User: The target is barstar, the barnase inhibitor, and the binder is an antibody Fv. What is the site like?

Target: MGIELELHSGRPRKGPSRTTLLRGSYAHGDALARALSALDRHGPGKLGWVDPYGDTMFNEQEAEVARQEVAVLVRNCSDEGQRAALLDLGVLLEACAATPGSYLWFMGD

Starting design: VH: QITLKESGPTLVKPTQTLTLTCTVSGFSVAKLQINWIRQPPGKALEWLGVINWRGMYKYNAAFMSRLTITKDNSKNQVVLTMNNMDPVDTATYYCARLILRGSLSRLDYWGQGTLVTVSS VL: DIQMTQSPSSLSASVGDRVTITCKASQDIDDDLAWYQQKPGKAPKLLIYEADSRYTGVPDRFSGSGYGTDFTFTISSLQPEDIATYFCQQSKELPYTFGQGTKLEIK

Predicted complex (target, then binder):
Amino acid sequence: MGIELELHSGRPRKGPSRTTLLRGSYAHGDALARALSALDRHGPGKLGWVDPYGDTMFNEQEAEVARQEVAVLVRNCSDEGQRAALLDLGVLLEACAATPGSYLWFMGD
Amino acid sequence: QITLKESGPTLVKPTQTLTLTCTVSGFSVAKLQINWIRQPPGKALEWLGVINWRGMYKYNAAFMSRLTITKDNSKNQVVLTMNNMDPVDTATYYCARLILRGSLSRLDYWGQGTLVTVSS
Amino acid sequence: DIQMTQSPSSLSASVGDRVTITCKASQDIDDDLAWYQQKPGKAPKLLIYEADSRYTGVPDRFSGSGYGTDFTFTISSLQPEDIATYFCQQSKELPYTFGQGTKLEIK
């Protein structure tokens, strides 16, 4: 029922994701899913394509766009659990945007 | 098990608007990414567009001026509308589910398809 | 748009033969390549995704390989039920694009 996050050093090819895994975030999944479910089809363009029922992957350029979108969402979020999830996402997006060849994975249900 | 079924007219006159409905059974369309793809007789498949679970969409630029994809969660349906039909638009039209799993993008469930003929 | 070019356009082979079909992308698509089987009058059926991963329920005789621009699909021992047209499809970027297909017949 949630969206978990994994930062990878490169695109996982076919094998275990641990060979590229840099950092995982598994504590905020439900709150993140709720925060993103509140977006309408006219909301942030990049984050609106995160699939809560499947996997979505952002490269460093997509992560930079999404990082800016998250910053706006954090400023407007009153729910403490959802804000904590958005802040955690923002940290991972910043790390992805700063790491050439990296990907941030959104793992939906 | 999920199934998809296309329905709509099989004969359309030039300049008319085509409306096709993809009815999903066994799963909620509110949780799916549904694509429309067509196959002209004897030719390669052409991707038309996709609508995601929140109603955001992307269209193939070659068709975007006359293409609309919408969905109705209450009826569990996705609807394709294509304006100004021409005989070259004669094709079998499919709806298909897109699933993403990590970097794995694939069209794993397809409807049976419906042939649409555009002629006078 | 990324163009997908298949070879050959048609192919006749005997039961038990090894069949090889190739697909070339007009630009690097990593391993974002799928193979489909389409029998006459039916919708495409996914066989291979991510260049070399078999979809659930697909027999072991079907395999794929490749990375970048050059991809290969193989049927290790052709069976009568394998009469179909086979397509590649890239999923690297929108619009998704398909090869023109290879019609496979059995002698």

Advisor: It is mostly loops, including a basic stretch from Arg11 to Lys14, along with helical Gly48 and Trp49 and a strand carrying Asp55. Binder residues are marked heavy or light, and all others are the target's. Numbering is sequential along each chain, not an antibody scheme. All structures and binding changes here are computed, not measured.

User: What does histidine in place of heavy Arg101 do?

Advisor: It is expected to hurt, so the starting design stays. The CDR-H3 arginine only grazes Asp55, and histidine yields no reliable pose. Positive charge near that aspartate may matter.

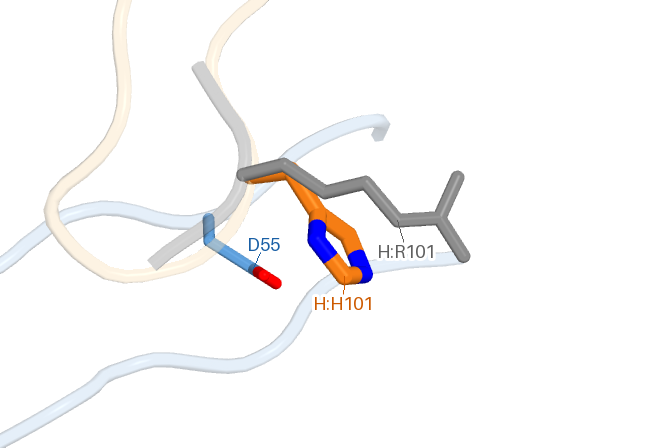
Histidine (orange) in place of heavy Arg101 (gray), overlaid on the earlier pose, with target Asp55 (blue). Throughout, dashed lines are the polar contacts of just the one model drawn; a bond that most other predictions lack is treated as absent in the text.

User: And aspartate in place of heavy Met56?

Advisor: That is a large predicted loss. The CDR-H2 methionine lies against Arg41, Gly48 and Trp49, while the candidate cannot be placed with confidence. A short, charged side chain probably cannot reproduce that packing.

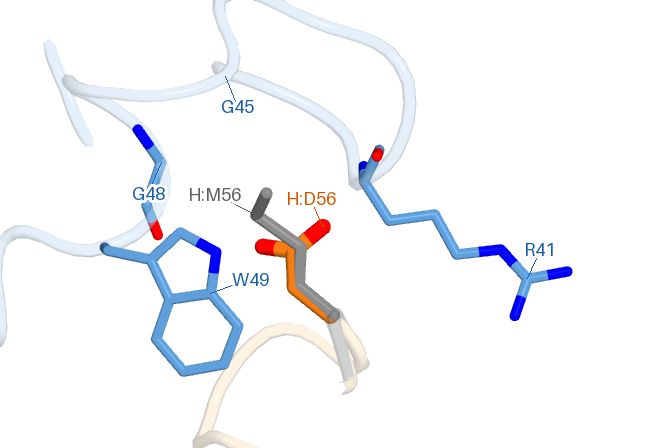
Aspartate in place of heavy Met56, overlaid on the earlier pose, with target Arg41, Gly45, Gly48 and Trp49.

User: Serine in place of heavy Asn52?

Advisor: The calculation strongly disfavors it. This CDR-H2 asparagine hydrogen-bonds to the Gly48 backbone and rests against Trp49. Serine gives no dependable pose and may be too short to do both jobs.

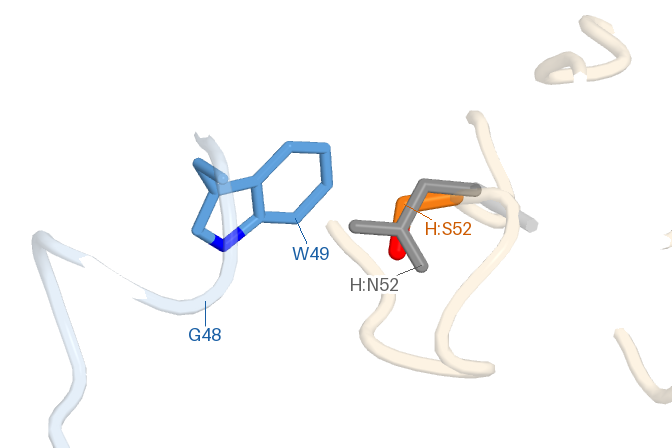
Serine in place of heavy Asn52, overlaid on the earlier pose, with target Gly48 and Trp49.

User: How about glutamine in place of heavy Tyr57?

Advisor: It is predicted to be very harmful. The candidate's pose is uncertain, and the tyrosine's glancing contact with Trp49 does not explain so large an effect.

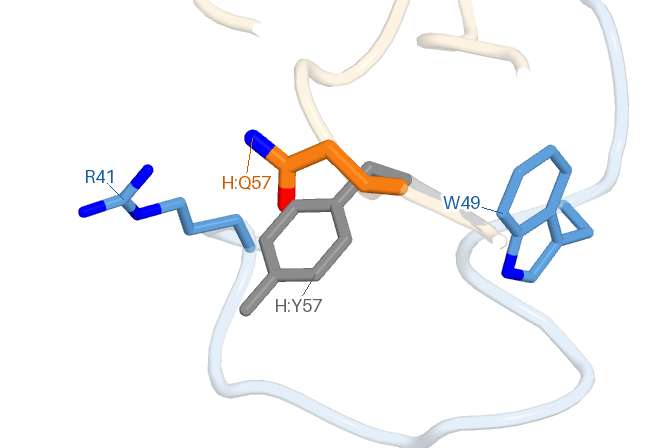
Glutamine in place of heavy Tyr57, overlaid on the earlier pose, with target Arg41 and Trp49.

User: Tryptophan in place of light Asp31?

Advisor: A large predicted gain makes this the best design so far. The CDR-L1 aspartate hardly reaches Arg13, whereas tryptophan packs against both Arg11 and Arg13. Heavy Ser103 also gains a hydrogen bond to the Pro12 backbone. Aromatic rings pair well with arginine's flat, charged head and its aliphatic stem, which plausibly accounts for the gain.

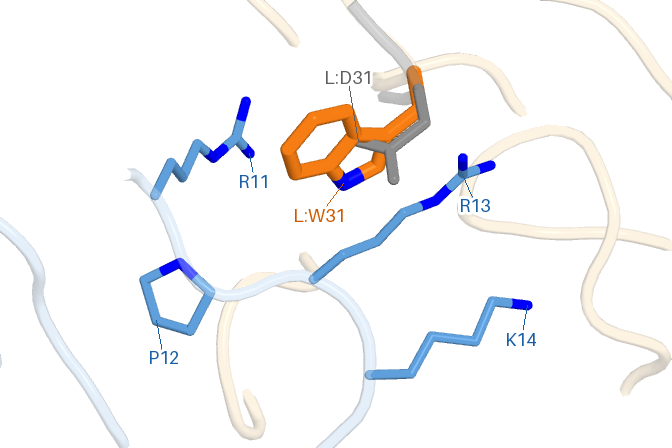
Tryptophan in place of light Asp31, with target Arg11, Pro12, Arg13 and Lys14.

User: With that carried forward, what about asparagine in place of heavy Met56?

Advisor: It is expected to hurt badly. Methionine here contacts Arg41, Gly45, Gly48 and Trp49, and asparagine leaves no trustworthy pose. Since this neutral residue fares poorly like aspartate, lost length and hydrophobic surface are likelier causes than charge alone.

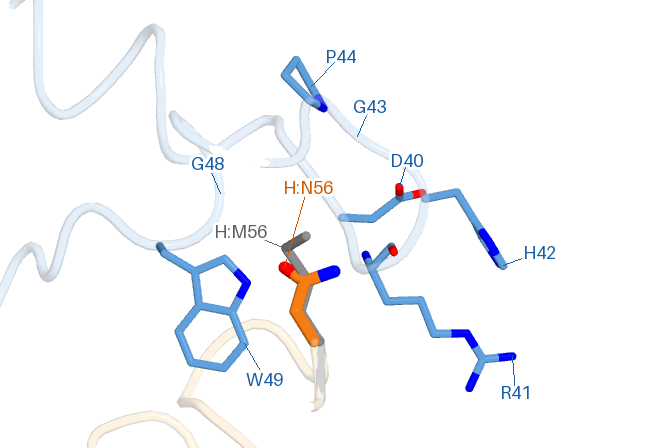
Asparagine in place of heavy Met56, overlaid on the earlier pose, with target residues including Arg41, Gly48 and Trp49.

User: Threonine in place of light Ser53?

Advisor: The edit is predicted to be harmless but no better, so serine stays. Either CDR-L2 residue hydrogen-bonds to Lys14, as suits their shared hydroxyl. Light Glu50 gains a salt bridge to Lys14 without evident benefit.

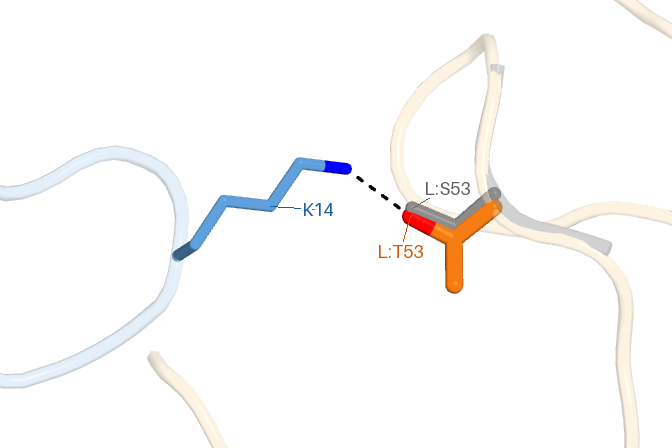
Threonine in place of light Ser53, with target Lys14.

User: What happens with tyrosine in place of light Asp32?

Advisor: This candidate is heavily disfavored by the calculation. The aspartate's salt bridge with Arg11 disappears and the pose shifts, leaving tyrosine just brushing Asn59 and Tyr103. Heavy Gly102 gains a backbone hydrogen bond with Met57, but heavy Leu100 and heavy Gly102 lose their bonds to Asp55, and heavy Ser103 loses its bond to Pro12. The salt bridge seems to help orient the whole binder.

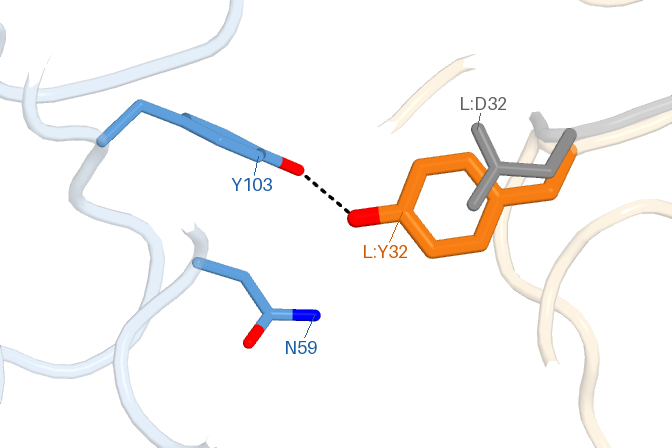
Tyrosine in place of light Asp32, with the old binder overlaid on the new pose, and target Asn59 and Tyr103.

User: Glycine in place of heavy Leu100?

Advisor: It is a predicted loss. Leucine makes a backbone-to-backbone hydrogen bond with Asp55, while glycine holds no lasting contact. Heavy Gly102 also lets go of Asp55, and heavy Ser103 of Pro12 and Met57. Glycine's flexibility may loosen CDR-H3, so even a backbone contact can depend on the side chain.

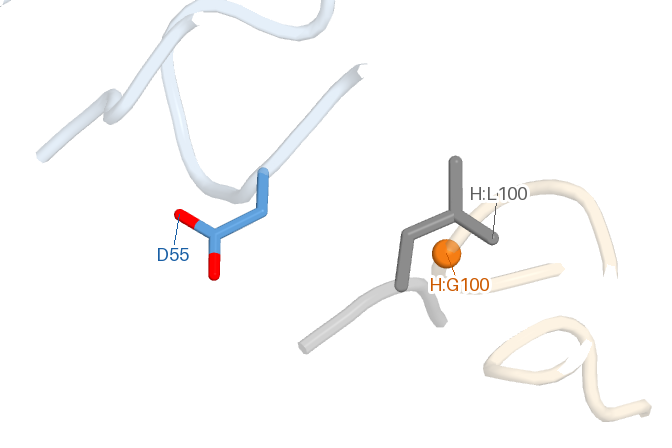
Glycine in place of heavy Leu100, with target Asp55.

User: And glutamine in place of light Trp31?

Advisor: That is predicted to be very harmful, and tryptophan stays. Without the ring against Arg11 and Arg13, no reliable pose emerges. Both glutamine and aspartate trail far behind, suggesting that a broad aromatic face is what counts.

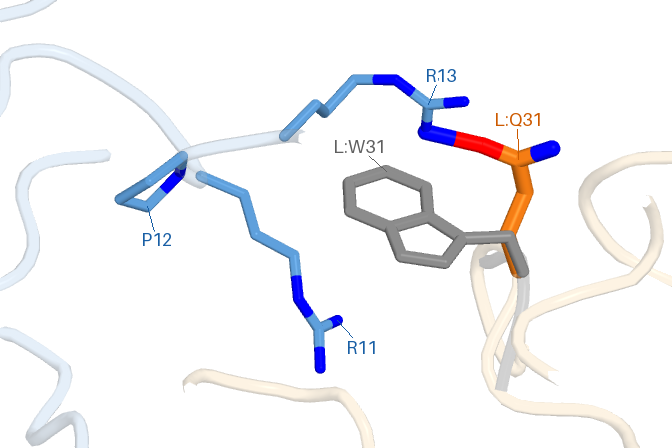
Glutamine in place of light Trp31, with target Arg11, Pro12 and Arg13.

User: Aspartate in place of light Ser53?

Advisor: The calculation is indifferent, so serine is kept. Its hydrogen bond to Lys14 gives way to packing and a salt bridge with the same lysine. The cost of stripping water from the charges may cancel their attraction.

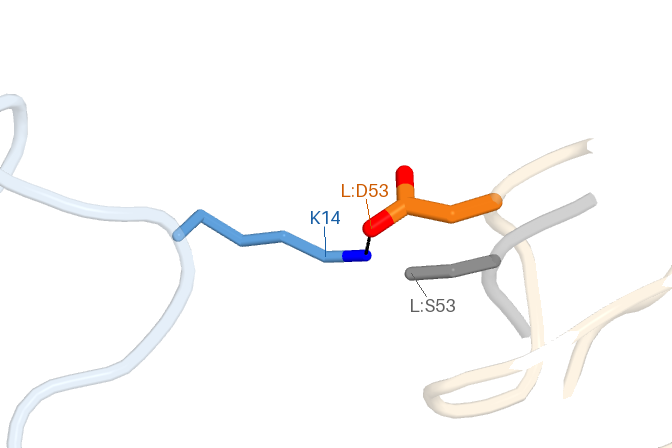
Aspartate in place of light Ser53, with target Lys14.

User: How does asparagine in place of heavy Leu100 fare?

Advisor: It is expected to help, and the candidate becomes the best design so far. Asparagine keeps the backbone bond with Asp55, packs against that residue and adds a hydrogen bond to Asp51. Light Glu50 also picks up a salt bridge with Lys14. An amide that donates hydrogen bonds probably suits this acidic patch better than leucine's hydrocarbon.

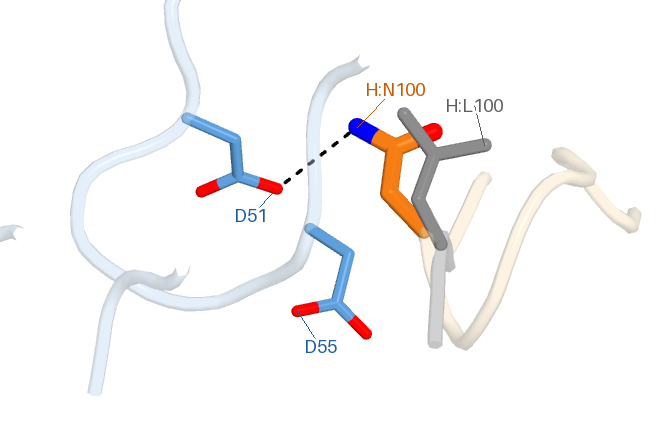
Asparagine in place of heavy Leu100, with target Asp51 and Asp55.

User: Arginine in place of heavy Leu32?

Advisor: The calculation favors it, so it joins the best design so far. The CDR-H1 leucine has no consistent target contact, and arginine merely skims Tyr53. That leaves the gain largely unexplained.

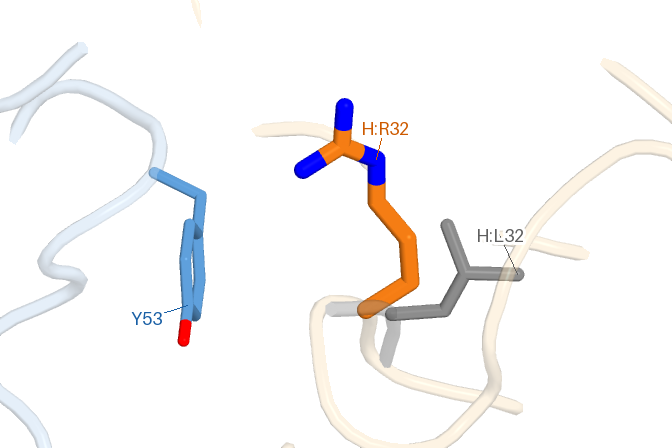
Arginine in place of heavy Leu32, with target Tyr53.

User: What about serine in place of heavy Val50?

Advisor: Little change is predicted, and valine stays. Serine retains only a trace of valine's contact with Trp49, and heavy Arg54 loses its hydrogen bond to the Leu39 backbone. Heavy Gln33 now lies against Trp49, perhaps compensating.

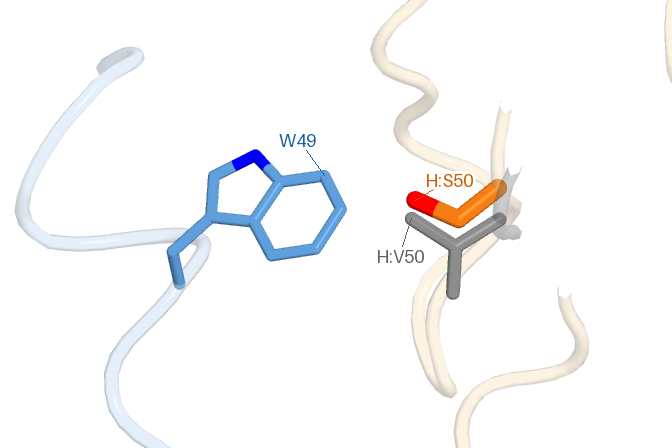
Serine in place of heavy Val50, with target Trp49.

User: Valine in place of heavy Asn52?

Advisor: This edit is predicted to be harmful. Valine still meets Trp49 but lacks the hydrogen bond to Gly48. Nearby contacts rearrange: heavy Arg54 trades packing against Leu39 for Arg41, the heavy Gly55 backbone bonds to Arg41, and heavy Met56 reaches Pro44. Meanwhile, heavy Val50 leaves Trp49 and heavy Asn100 loses its bond to Asp51. Together with the serine result, this suggests the position needs both asparagine's reach and its polarity.

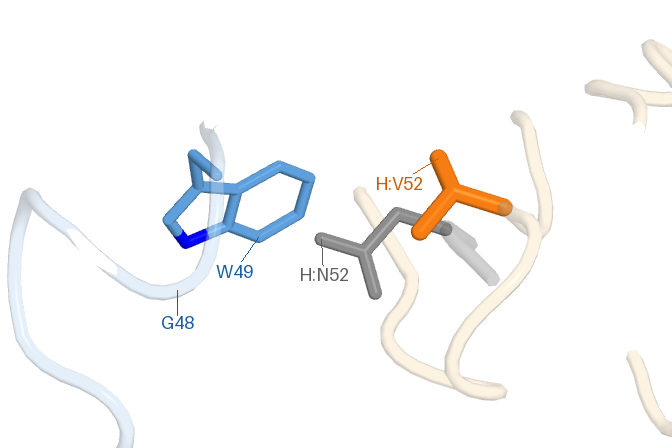
Valine in place of heavy Asn52, with target Gly48 and Trp49.

User: Lysine in place of heavy Arg101?

Advisor: It is expected to make little difference, so arginine remains. Both only graze Asp55. Tolerance of lysine but not the mostly neutral histidine fits a preference for a long, positive side chain.

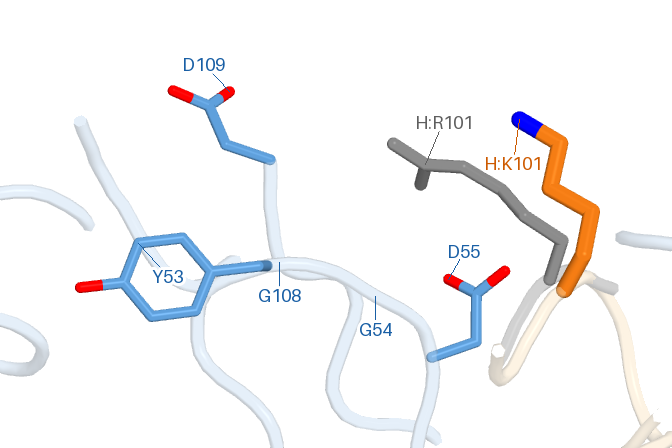
Lysine in place of heavy Arg101, with target Tyr53, Gly54, Asp55, Gly108 and Asp109.

User: And lysine in place of heavy Tyr57?

Advisor: The prediction is neutral, and tyrosine is kept. Each makes only faint contact with Trp49. The contacts do not show why lysine is tolerated when glutamine, on an earlier design, is not.

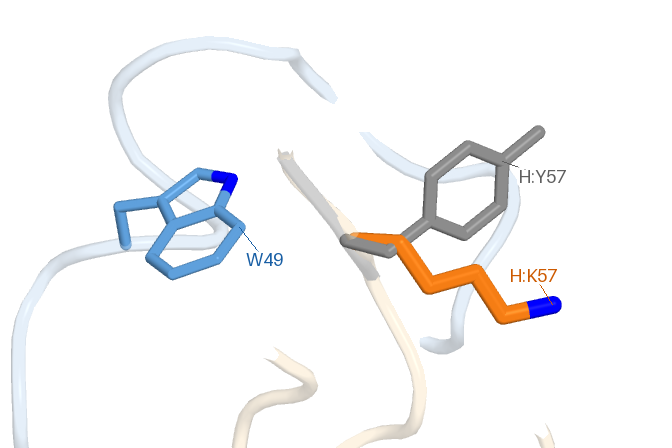
Lysine in place of heavy Tyr57, with target Trp49.

User: Which design comes out best overall?

Advisor: The one with tryptophan in place of light Asp31, asparagine in place of heavy Leu100 and arginine in place of heavy Leu32. It shows a large predicted gain over the start, with a confidently modelled interface.

Final design: VH: QITLKESGPTLVKPTQTLTLTCTVSGFSVAKRQINWIRQPPGKALEWLGVINWRGMYKYNAAFMSRLTITKDNSKNQVVLTMNNMDPVDTATYYCARLINRGSLSRLDYWGQGTLVTVSS VL: DIQMTQSPSSLSASVGDRVTITCKASQDIDWDLAWYQQKPGKAPKLLIYEADSRYTGVPDRFSGSGYGTDFTFTISSLQPEDIATYFCQQSKELPYTFGQGTKLEIK

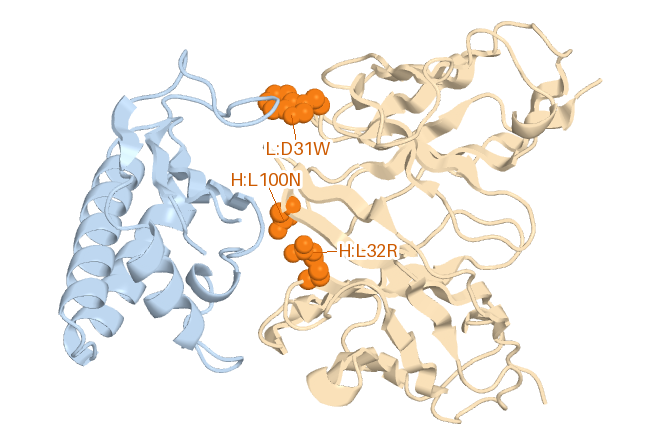
The final complex, with the target pale blue, the binder pale orange and side chains that differ from the start as orange spheres.

User: So what does this target want from a binder?

Advisor: At the basic loop, the predictions favor an aromatic face beside an acid: light Trp31 against Arg11 and Arg13, and light Asp32 paired with Arg11. Around Gly48 and Trp49, they favor the amide of heavy Asn52 and the long, hydrophobic heavy Met56. Heavy Trp53 and heavy Arg54 also make broad modelled contact there, though no edit tests them. Near Asp51 and Asp55, the preference is for a hydrogen-bond donor at heavy 100 and a long, positive residue at heavy 101. Arginine is favored at heavy 32 for unclear reasons.

Light 53 and heavy 50 tolerate the small polar replacements tried. The predictions argue against short polar residues at heavy 56, serine or valine at heavy 52, glutamine at heavy 57, glycine at heavy 100, histidine at heavy 101, and giving up either the ring at light 31 or the acid at light 32.